A nanobody against ribosomal protein uS9

The target, small ribosomal subunit protein uS9: MAEKITQYLGTGRRKTSVARVRLIPGGQGVEINGKAMDEYFGGRAILSRIVEQPLALTETLNKFAVKVNVVGGGNSGQAGAIRHGVARALLLADESLKEALREAGFLTRDSRMVERKKYGKKKARRSPQFSKR

The starting nanobody: QVQLVESGGGVVQAGGSLRLSCAASGSTSSITNMAWYRQAPGNVRRLVAAISTSSGKTNYEDSVRGRFTISRDNAENTVSLQMNSLKPEDTAIYYCNVLWRGAEPGEYYRSWGQGTQVTVSS

Predicted complex (target, then binder):
Amino acid sequence: MAEKITQYLGTGRRKTSVARVRLIPGGQGVEINGKAMDEYFGGRAILSRIVEQPLALTETLNKFAVKVNVVGGGNSGQAGAIRHGVARALLLADESLKEALREAGFLTRDSRMVERKKYGKKKARRSPQFSKR
Amino acid sequence: QVQLVESGGGVVQAGGSLRLSCAASGSTSSITNMAWYRQAPGNVRRLVAAISTSSGKTNYEDSVRGRFTISRDNAENTVSLQMNSLKPEDTAIYYCNVLWRGAEPGEYYRSWGQGTQVTVSS
Repeated sequence: MAEKITQYLGTGRRKTSVARVRLIPGGQGVEINGKAMDEYFGGRAILSRIVEQPLALTETLNKFAVKVNVVGGGNSGQAGAIRHGVARALLLADESLKEALREAGFLTRDSRMVERKKYGKKKARRSPQFSKR
Repeated sequence: QVQLVESGGGVVQAGGSLRLSCAASGSTSSITNMAWYRQAPGNVRRLVAAISTSSGKTNYEDSVRGRFTISRDNAENTVSLQMNSLKPEDTAIYYCNVLWRGAEPGEYYRSWGQGTQVTVSS
């Protein structure tokens, strides 16, 4: 008997790439546009690792089958978009993962923005001490 | 639209082996993952082993790792579970499961077999 399943949807974006990510409980493996992830990225392990980062961080690699439809951009932008979508879908699956995903910068479409805000802009909403210039 | 038939269950002494088999029919090209689950009396159904049809990657519940092996025959759409060094704790109804894509975008379904009893006597 077939049953329609629960799945968690996350949309991710990076540059011109848009990824629609589905996390399906009770499986494993990443498929991108109908292909195994390693095949999709032509064996470029760094891109596969980028996609898996939120799942590895949260120890959920073996808890979900991951299904992705992605369009736009090149493979590097697509990997970033997928990572972003995976993180957002993980948050829907388990809210308690929010702090870990946020600290790693996976919930923003550009992780460099999170690092930059963290270190360089203590004065973003205060009067700068150098404003007399 | 995917039907599953399990076989291979039975009664075996502790330390013995069994091989479960599950044949899929119907819309088998849409299957993306195949798995075995088990349910002991009074407990919930839990994943035992799974295999991806696209990558061939497998995963196992910790308690069966090293003793059980999931495998897939691409030509016959069959998934098998080789169970070695069986323990009384492995006694359960074992269910074949597949994840498959439906006709519409974003539609995914699971199909379950009827289950096969495995009993490991001490």

The site combines the target's N-terminal stretch, Met1 to Gln7, with strand residues Arg22, Ile24, Glu31 and Lys67 and the loop around Gln28. The binder's CDR3 lies against the N-terminal stretch and Ile24, while CDR1 and CDR2 meet Gln28 and Glu31. Both chains are numbered sequentially, without an antibody scheme. Every judgment of binding comes from a computed interface, and the structures too are predictions, not measurements.

The first variant gives the binder threonine in place of Ile51 and glutamate in place of Tyr108. Predicted affinity is essentially unchanged, and the starting design stays. Tyr108, in CDR3, rests on target Ile5, Ile24 and Lys67. Glutamate keeps those contacts and forms salt bridges with target Arg22 and Lys67, but binder Asn33 and Ser54 lose hydrogen bonds, perhaps cancelling the benefit.

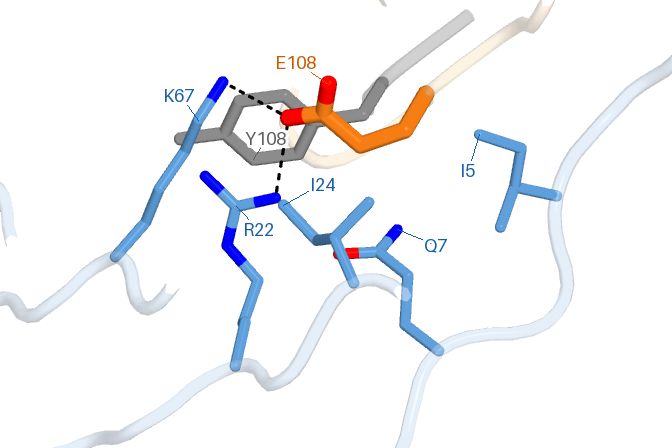
Glutamate (orange) in place of Tyr108 (gray), with target Ile5, Arg22, Ile24 and Lys67 (blue). Here and below, any dashes link polar atoms that lie close in one sampled model; some don't hold up in repeat predictions, and the text doesn't count them.

Alanine in place of Ser55, with phenylalanine in place of Leu99, is expected to reduce affinity, so neither is kept. Leu99 touches target Ile24, and the larger ring also reaches Ile5, Gly26, Gly27 and Ala65. Position 55 only grazes the target either way. Binder Thr32 and Ser54 lose contacts with target Glu31, so added bulk may cost fit elsewhere.

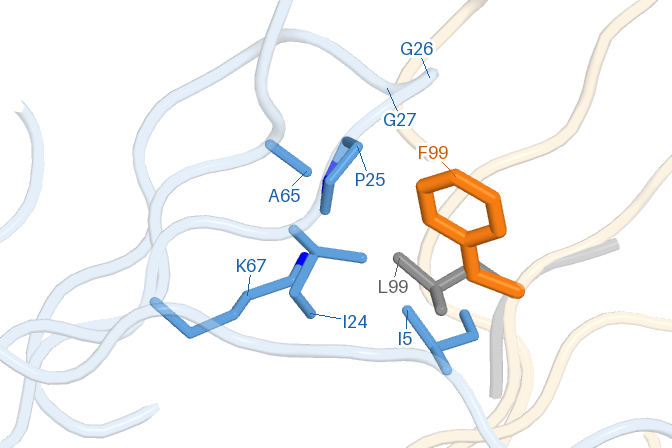
Phenylalanine in place of Leu99, with target Ile5, Ile24, Gly26, Gly27 and Ala65.

With leucine in place of Ser54 and leucine in place of Tyr109, predicted binding is stronger, and this variant becomes the best design so far. In CDR2, Leu54 gives up serine's hydrogen bond to target Glu31 but still lies against it. Leu109 settles onto target Ala2, Glu3 and Lys4, which tyrosine hardly reached. Either leucine could account for the gain.

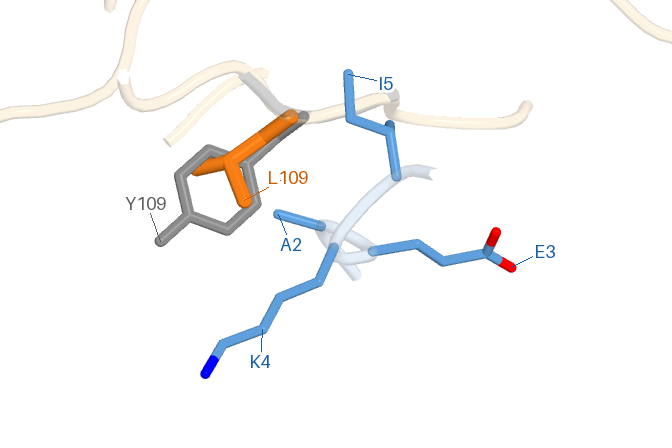
Leucine in place of Tyr109, with target Ala2, Glu3, Lys4 and Ile5.

Next come arginine in place of Asn59 and glycine in place of Tyr108. Predicted affinity falls sharply, with no reliable placement of the binder, and both are dropped. Glycine removes the side chain covering target Ile5, Arg22, Ile24 and Lys67, while arginine may be too long for asparagine's spot against target Gln28 and Asn62.

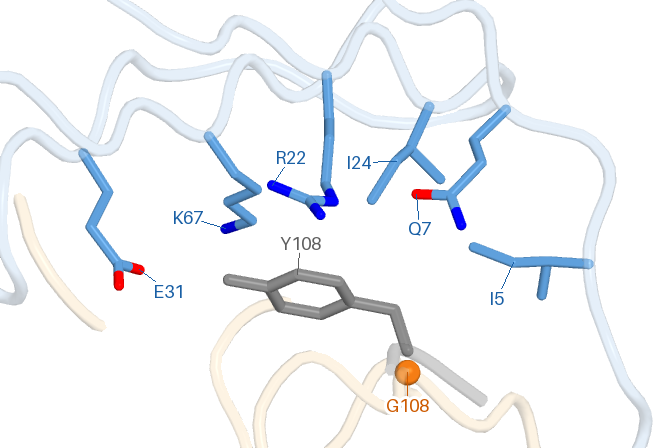
Glycine in place of Tyr108, laid onto the earlier pose, with target Ile5, Arg22, Ile24 and Lys67.

Glutamine in place of Asn59 and tyrosine in place of Arg110 bring a predicted loss and are set aside. Gln59 still bonds to the backbone of target Asn62 but leaves Gln28. Tyr110 preserves arginine's contacts with target Glu3, Ile5 and Pro25, losing the bond to Gly26. Either missing contact could contribute.

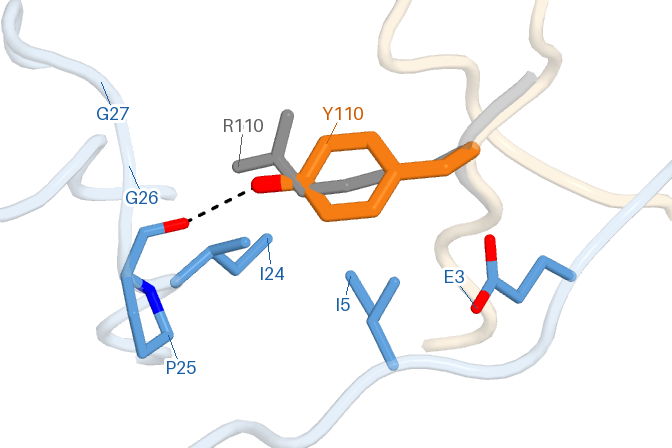
Tyrosine in place of Arg110, with target Glu3, Ile5, Pro25 and Gly26.

Glycine in place of Ala50, together with phenylalanine in place of Tyr108, is expected to enhance affinity, and both carry forward. Phe108 covers the same residues as tyrosine, suggesting that the hydroxyl is dispensable. Position 50 scarcely touches the target, but neighboring Ile51 gains a backbone hydrogen bond to target Gln28, perhaps because removing a methyl group lets the loop approach. Binder Leu54 also reaches target Lys35.

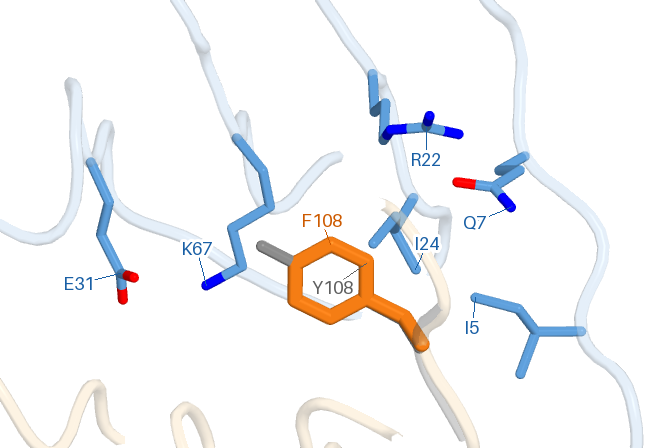
Phenylalanine in place of Tyr108, with target Ile5, Arg22, Ile24 and Lys67.

For tryptophan in place of Asn33 and threonine in place of Leu109, predicted binding is far weaker, the complex is uncertain, and neither is retained. Asn33, in CDR1, hydrogen-bonds to target Lys67 and the Gln28 backbone, a compact polar arrangement that a bulky indole probably cannot reproduce. Leu109 makes only light contact in the best design so far, making position 33 the likelier cause.

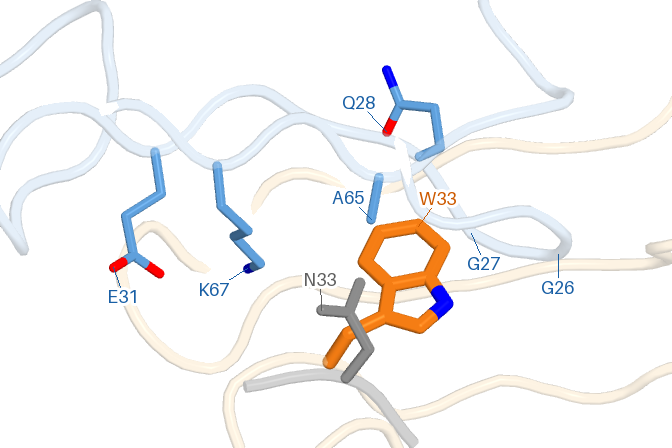
Tryptophan in place of Asn33, with target Gln28, Glu31 and Lys67.

Tyrosine in place of Lys57 and arginine in place of Leu99 give a large predicted loss, with no dependable model of the complex, and are discarded. Lys57 only brushed target Gln28. Leu99 sat against hydrophobic target Ile24, where burying a charge would plausibly be costly.

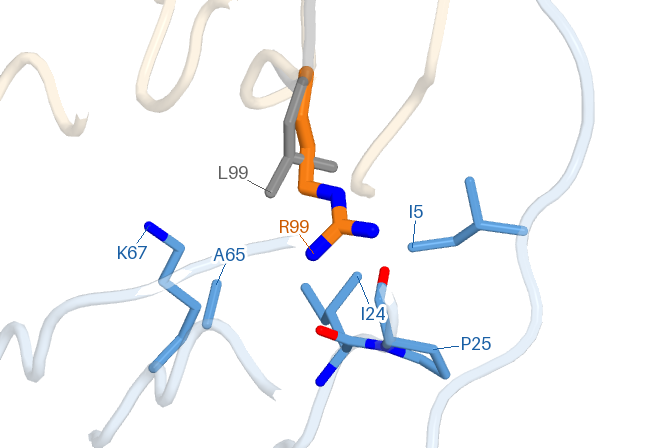
Arginine in place of Leu99, laid onto the earlier pose, with target Ile5, Ile24 and Ala65.

Asparagine in place of Ser52, with proline in place of Arg110, is expected to reduce affinity greatly. The binding geometry is unresolved, and neither stays. Arg110 pairs backbone to backbone with target Glu3, which proline, with its constrained ring and missing amide hydrogen, could disrupt. Ser52 had little contact to lose, although asparagine might crowd target Gln28.

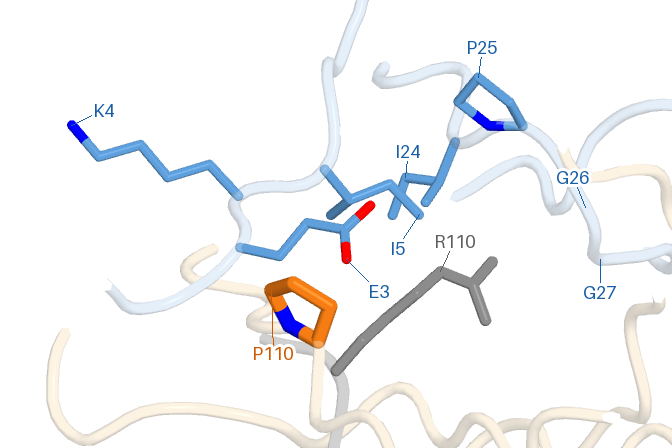
Proline in place of Arg110, with target Glu3, Ile5 and Pro25.

With proline in place of Ile51 and aspartate in place of Ser111, predicted affinity falls steeply, no trustworthy pose emerges, and both are dropped. Proline may disturb the backbone bond from position 51 to target Gln28. Ser111 skimmed target Met1 and Ala2, and a negative charge there might be repelled by target Glu3.

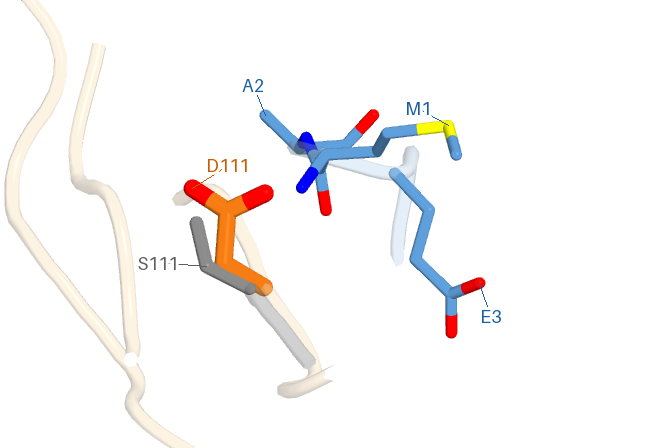
Aspartate in place of Ser111, laid onto the earlier pose, with target Met1, Ala2 and Glu3.

Alanine in place of Gly50 and serine in place of Leu54 restore two starting residues. Predicted binding is weaker, so Gly50 and Leu54 remain. Ser54 regains its hydrogen bond to target Glu31 and trades contact with Lys35 for Ala36. Binder Ile51 loses its backbone bond to target Gln28 as Lys57 gains one. This supports at least one of the earlier substitutions without separating them.

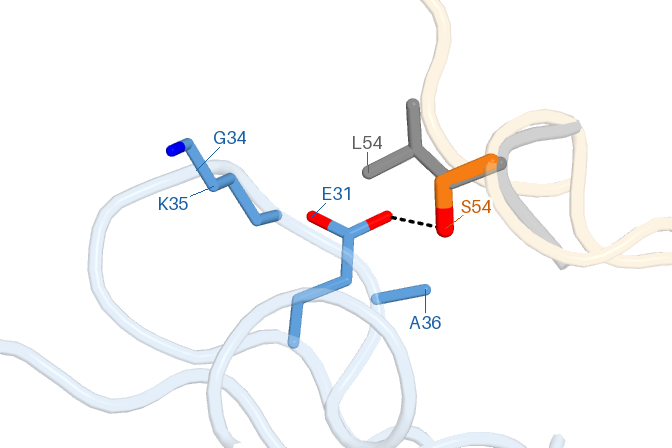
Serine in place of Leu54, with target Glu31, Lys35 and Ala36.

Tryptophan in place of Ser52 and isoleucine in place of Leu109 produce a large predicted loss and an uncertain pose, and neither is kept. Both original residues touched the target only lightly, so lost contacts explain little. Tryptophan may simply not fit beside the target's Gln28 loop, though branching at position 109 could also matter.

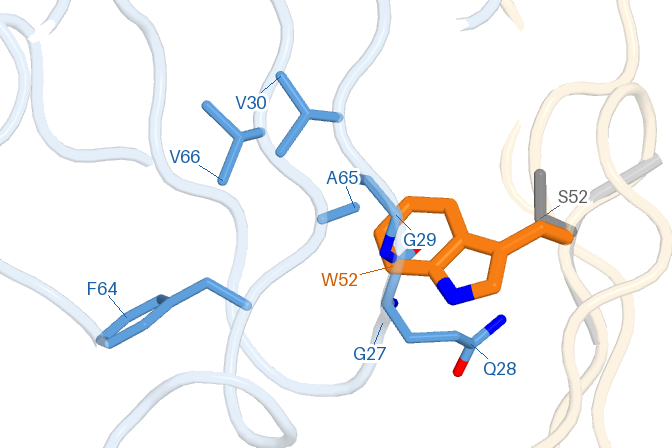
Tryptophan in place of Ser52, laid onto the earlier pose, with target Gly27, Gln28 and Gly29.

Given serine in place of Asn59 and tyrosine in place of Phe108, predicted affinity rises, making this the best design so far. Ser59 stays against target Gln28 and Asn62 but moves its hydrogen bond from the Asn62 backbone to Gln28. Framework Leu47 of the binder now meets target Gly26. Tyr108 repeats phenylalanine's contacts, which points to serine without isolating it.

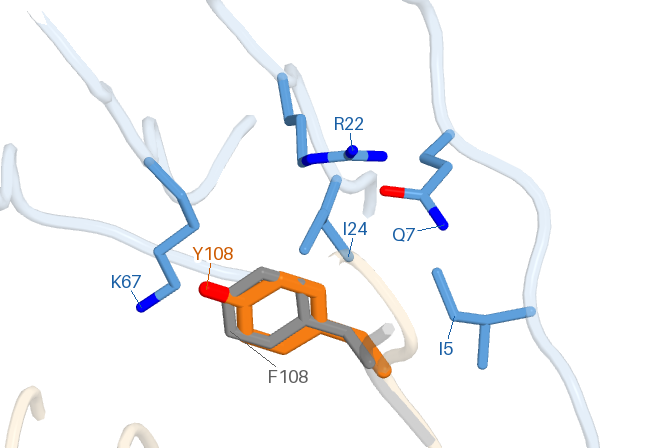
Tyrosine in place of Phe108, with target Ile5, Arg22, Ile24 and Lys67.

Alanine in place of Gly50, paired with glutamine in place of Arg110, makes predicted binding much weaker, and both are set aside. Gln110 adds a hydrogen bond to target Glu3 but loses arginine's bond to the Pro25 backbone. Binder Asn33, Ile51 and Ser59 all lose bonds to target Gln28, although Lys57 gains one. The Ile51 bond again vanishes when alanine returns, suggesting that position 50 influences how this loop is held.

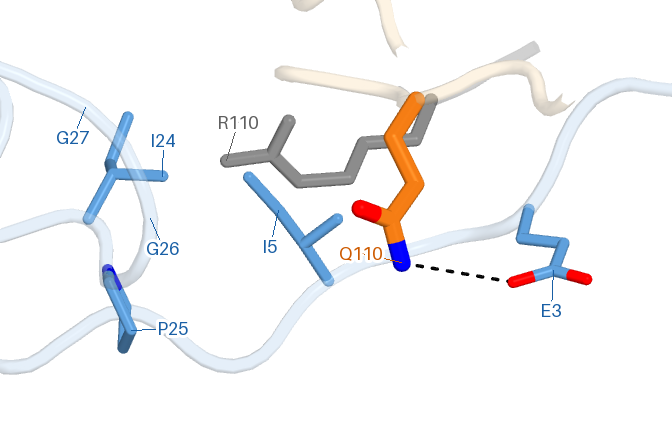
Glutamine in place of Arg110, with target Glu3, Ile5 and Pro25.

Phenylalanine in place of Leu99 and arginine in place of Tyr108 are expected to reduce affinity severely. The binder cannot be placed with confidence, and neither is adopted. Phe99 appeared in an earlier predicted loss, and arginine puts a positive charge where tyrosine met target Arg22 and Lys67. Repulsion is plausible, since glutamate was tolerated there.

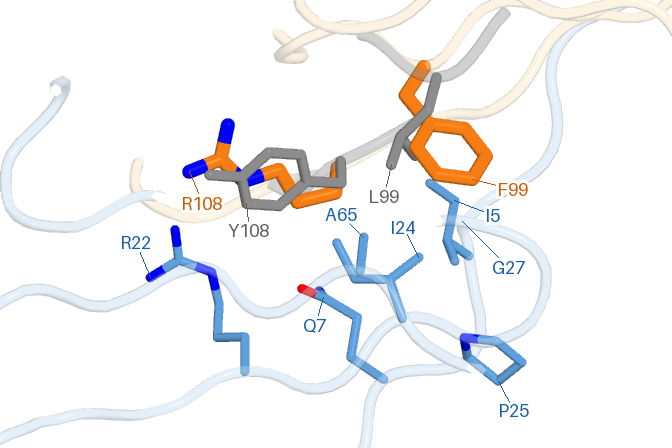
Arginine in place of Tyr108 and phenylalanine in place of Leu99, with target Ile5, Arg22, Ile24 and Ala65.

The best design overall differs from the start by Gly50, Leu54, Ser59 and Leu109. Its interface is confidently modelled, and its predicted binding is far stronger.

Its sequence: QVQLVESGGGVVQAGGSLRLSCAASGSTSSITNMAWYRQAPGNVRRLVAGISTLSGKTSYEDSVRGRFTISRDNAENTVSLQMNSLKPEDTAIYYCNVLWRGAEPGEYLRSWGQGTQVTVSS

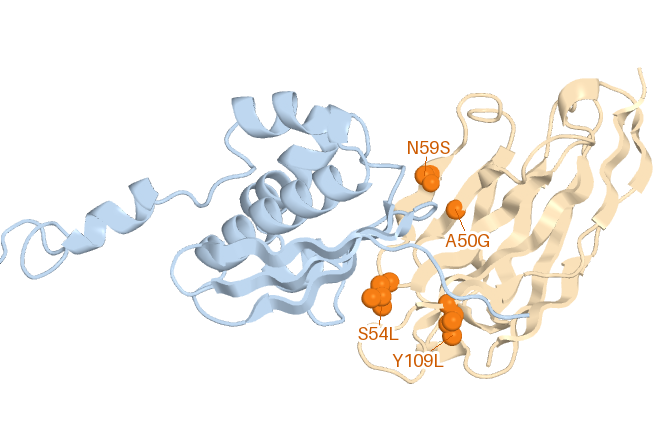
The final complex, target pale blue and binder pale orange, with side chains that differ from the start as orange spheres.

The predictions favor a binder that holds both the target's Gln28 loop and its Ile5 and Ile24 surface. For the loop, they favor small polar Asn33 and Ser59, with Gly50 beside the hydrogen-bonding backbone of Ile51, and Leu54 against nearby target Glu31 and Lys35. In CDR3, they favor leucine at 99 on target Ile24, an aromatic ring at 108 (though glutamate is tolerated), leucine at 109 near target Lys4, and arginine at 110 bridging target Glu3 and Pro25. They disfavor bulk at binder positions 33, 52, 59 and 99, proline at 51 or 110, glycine at 108, and positive charge at 99 or 108. Because substitutions came in pairs, each preference remains an inference.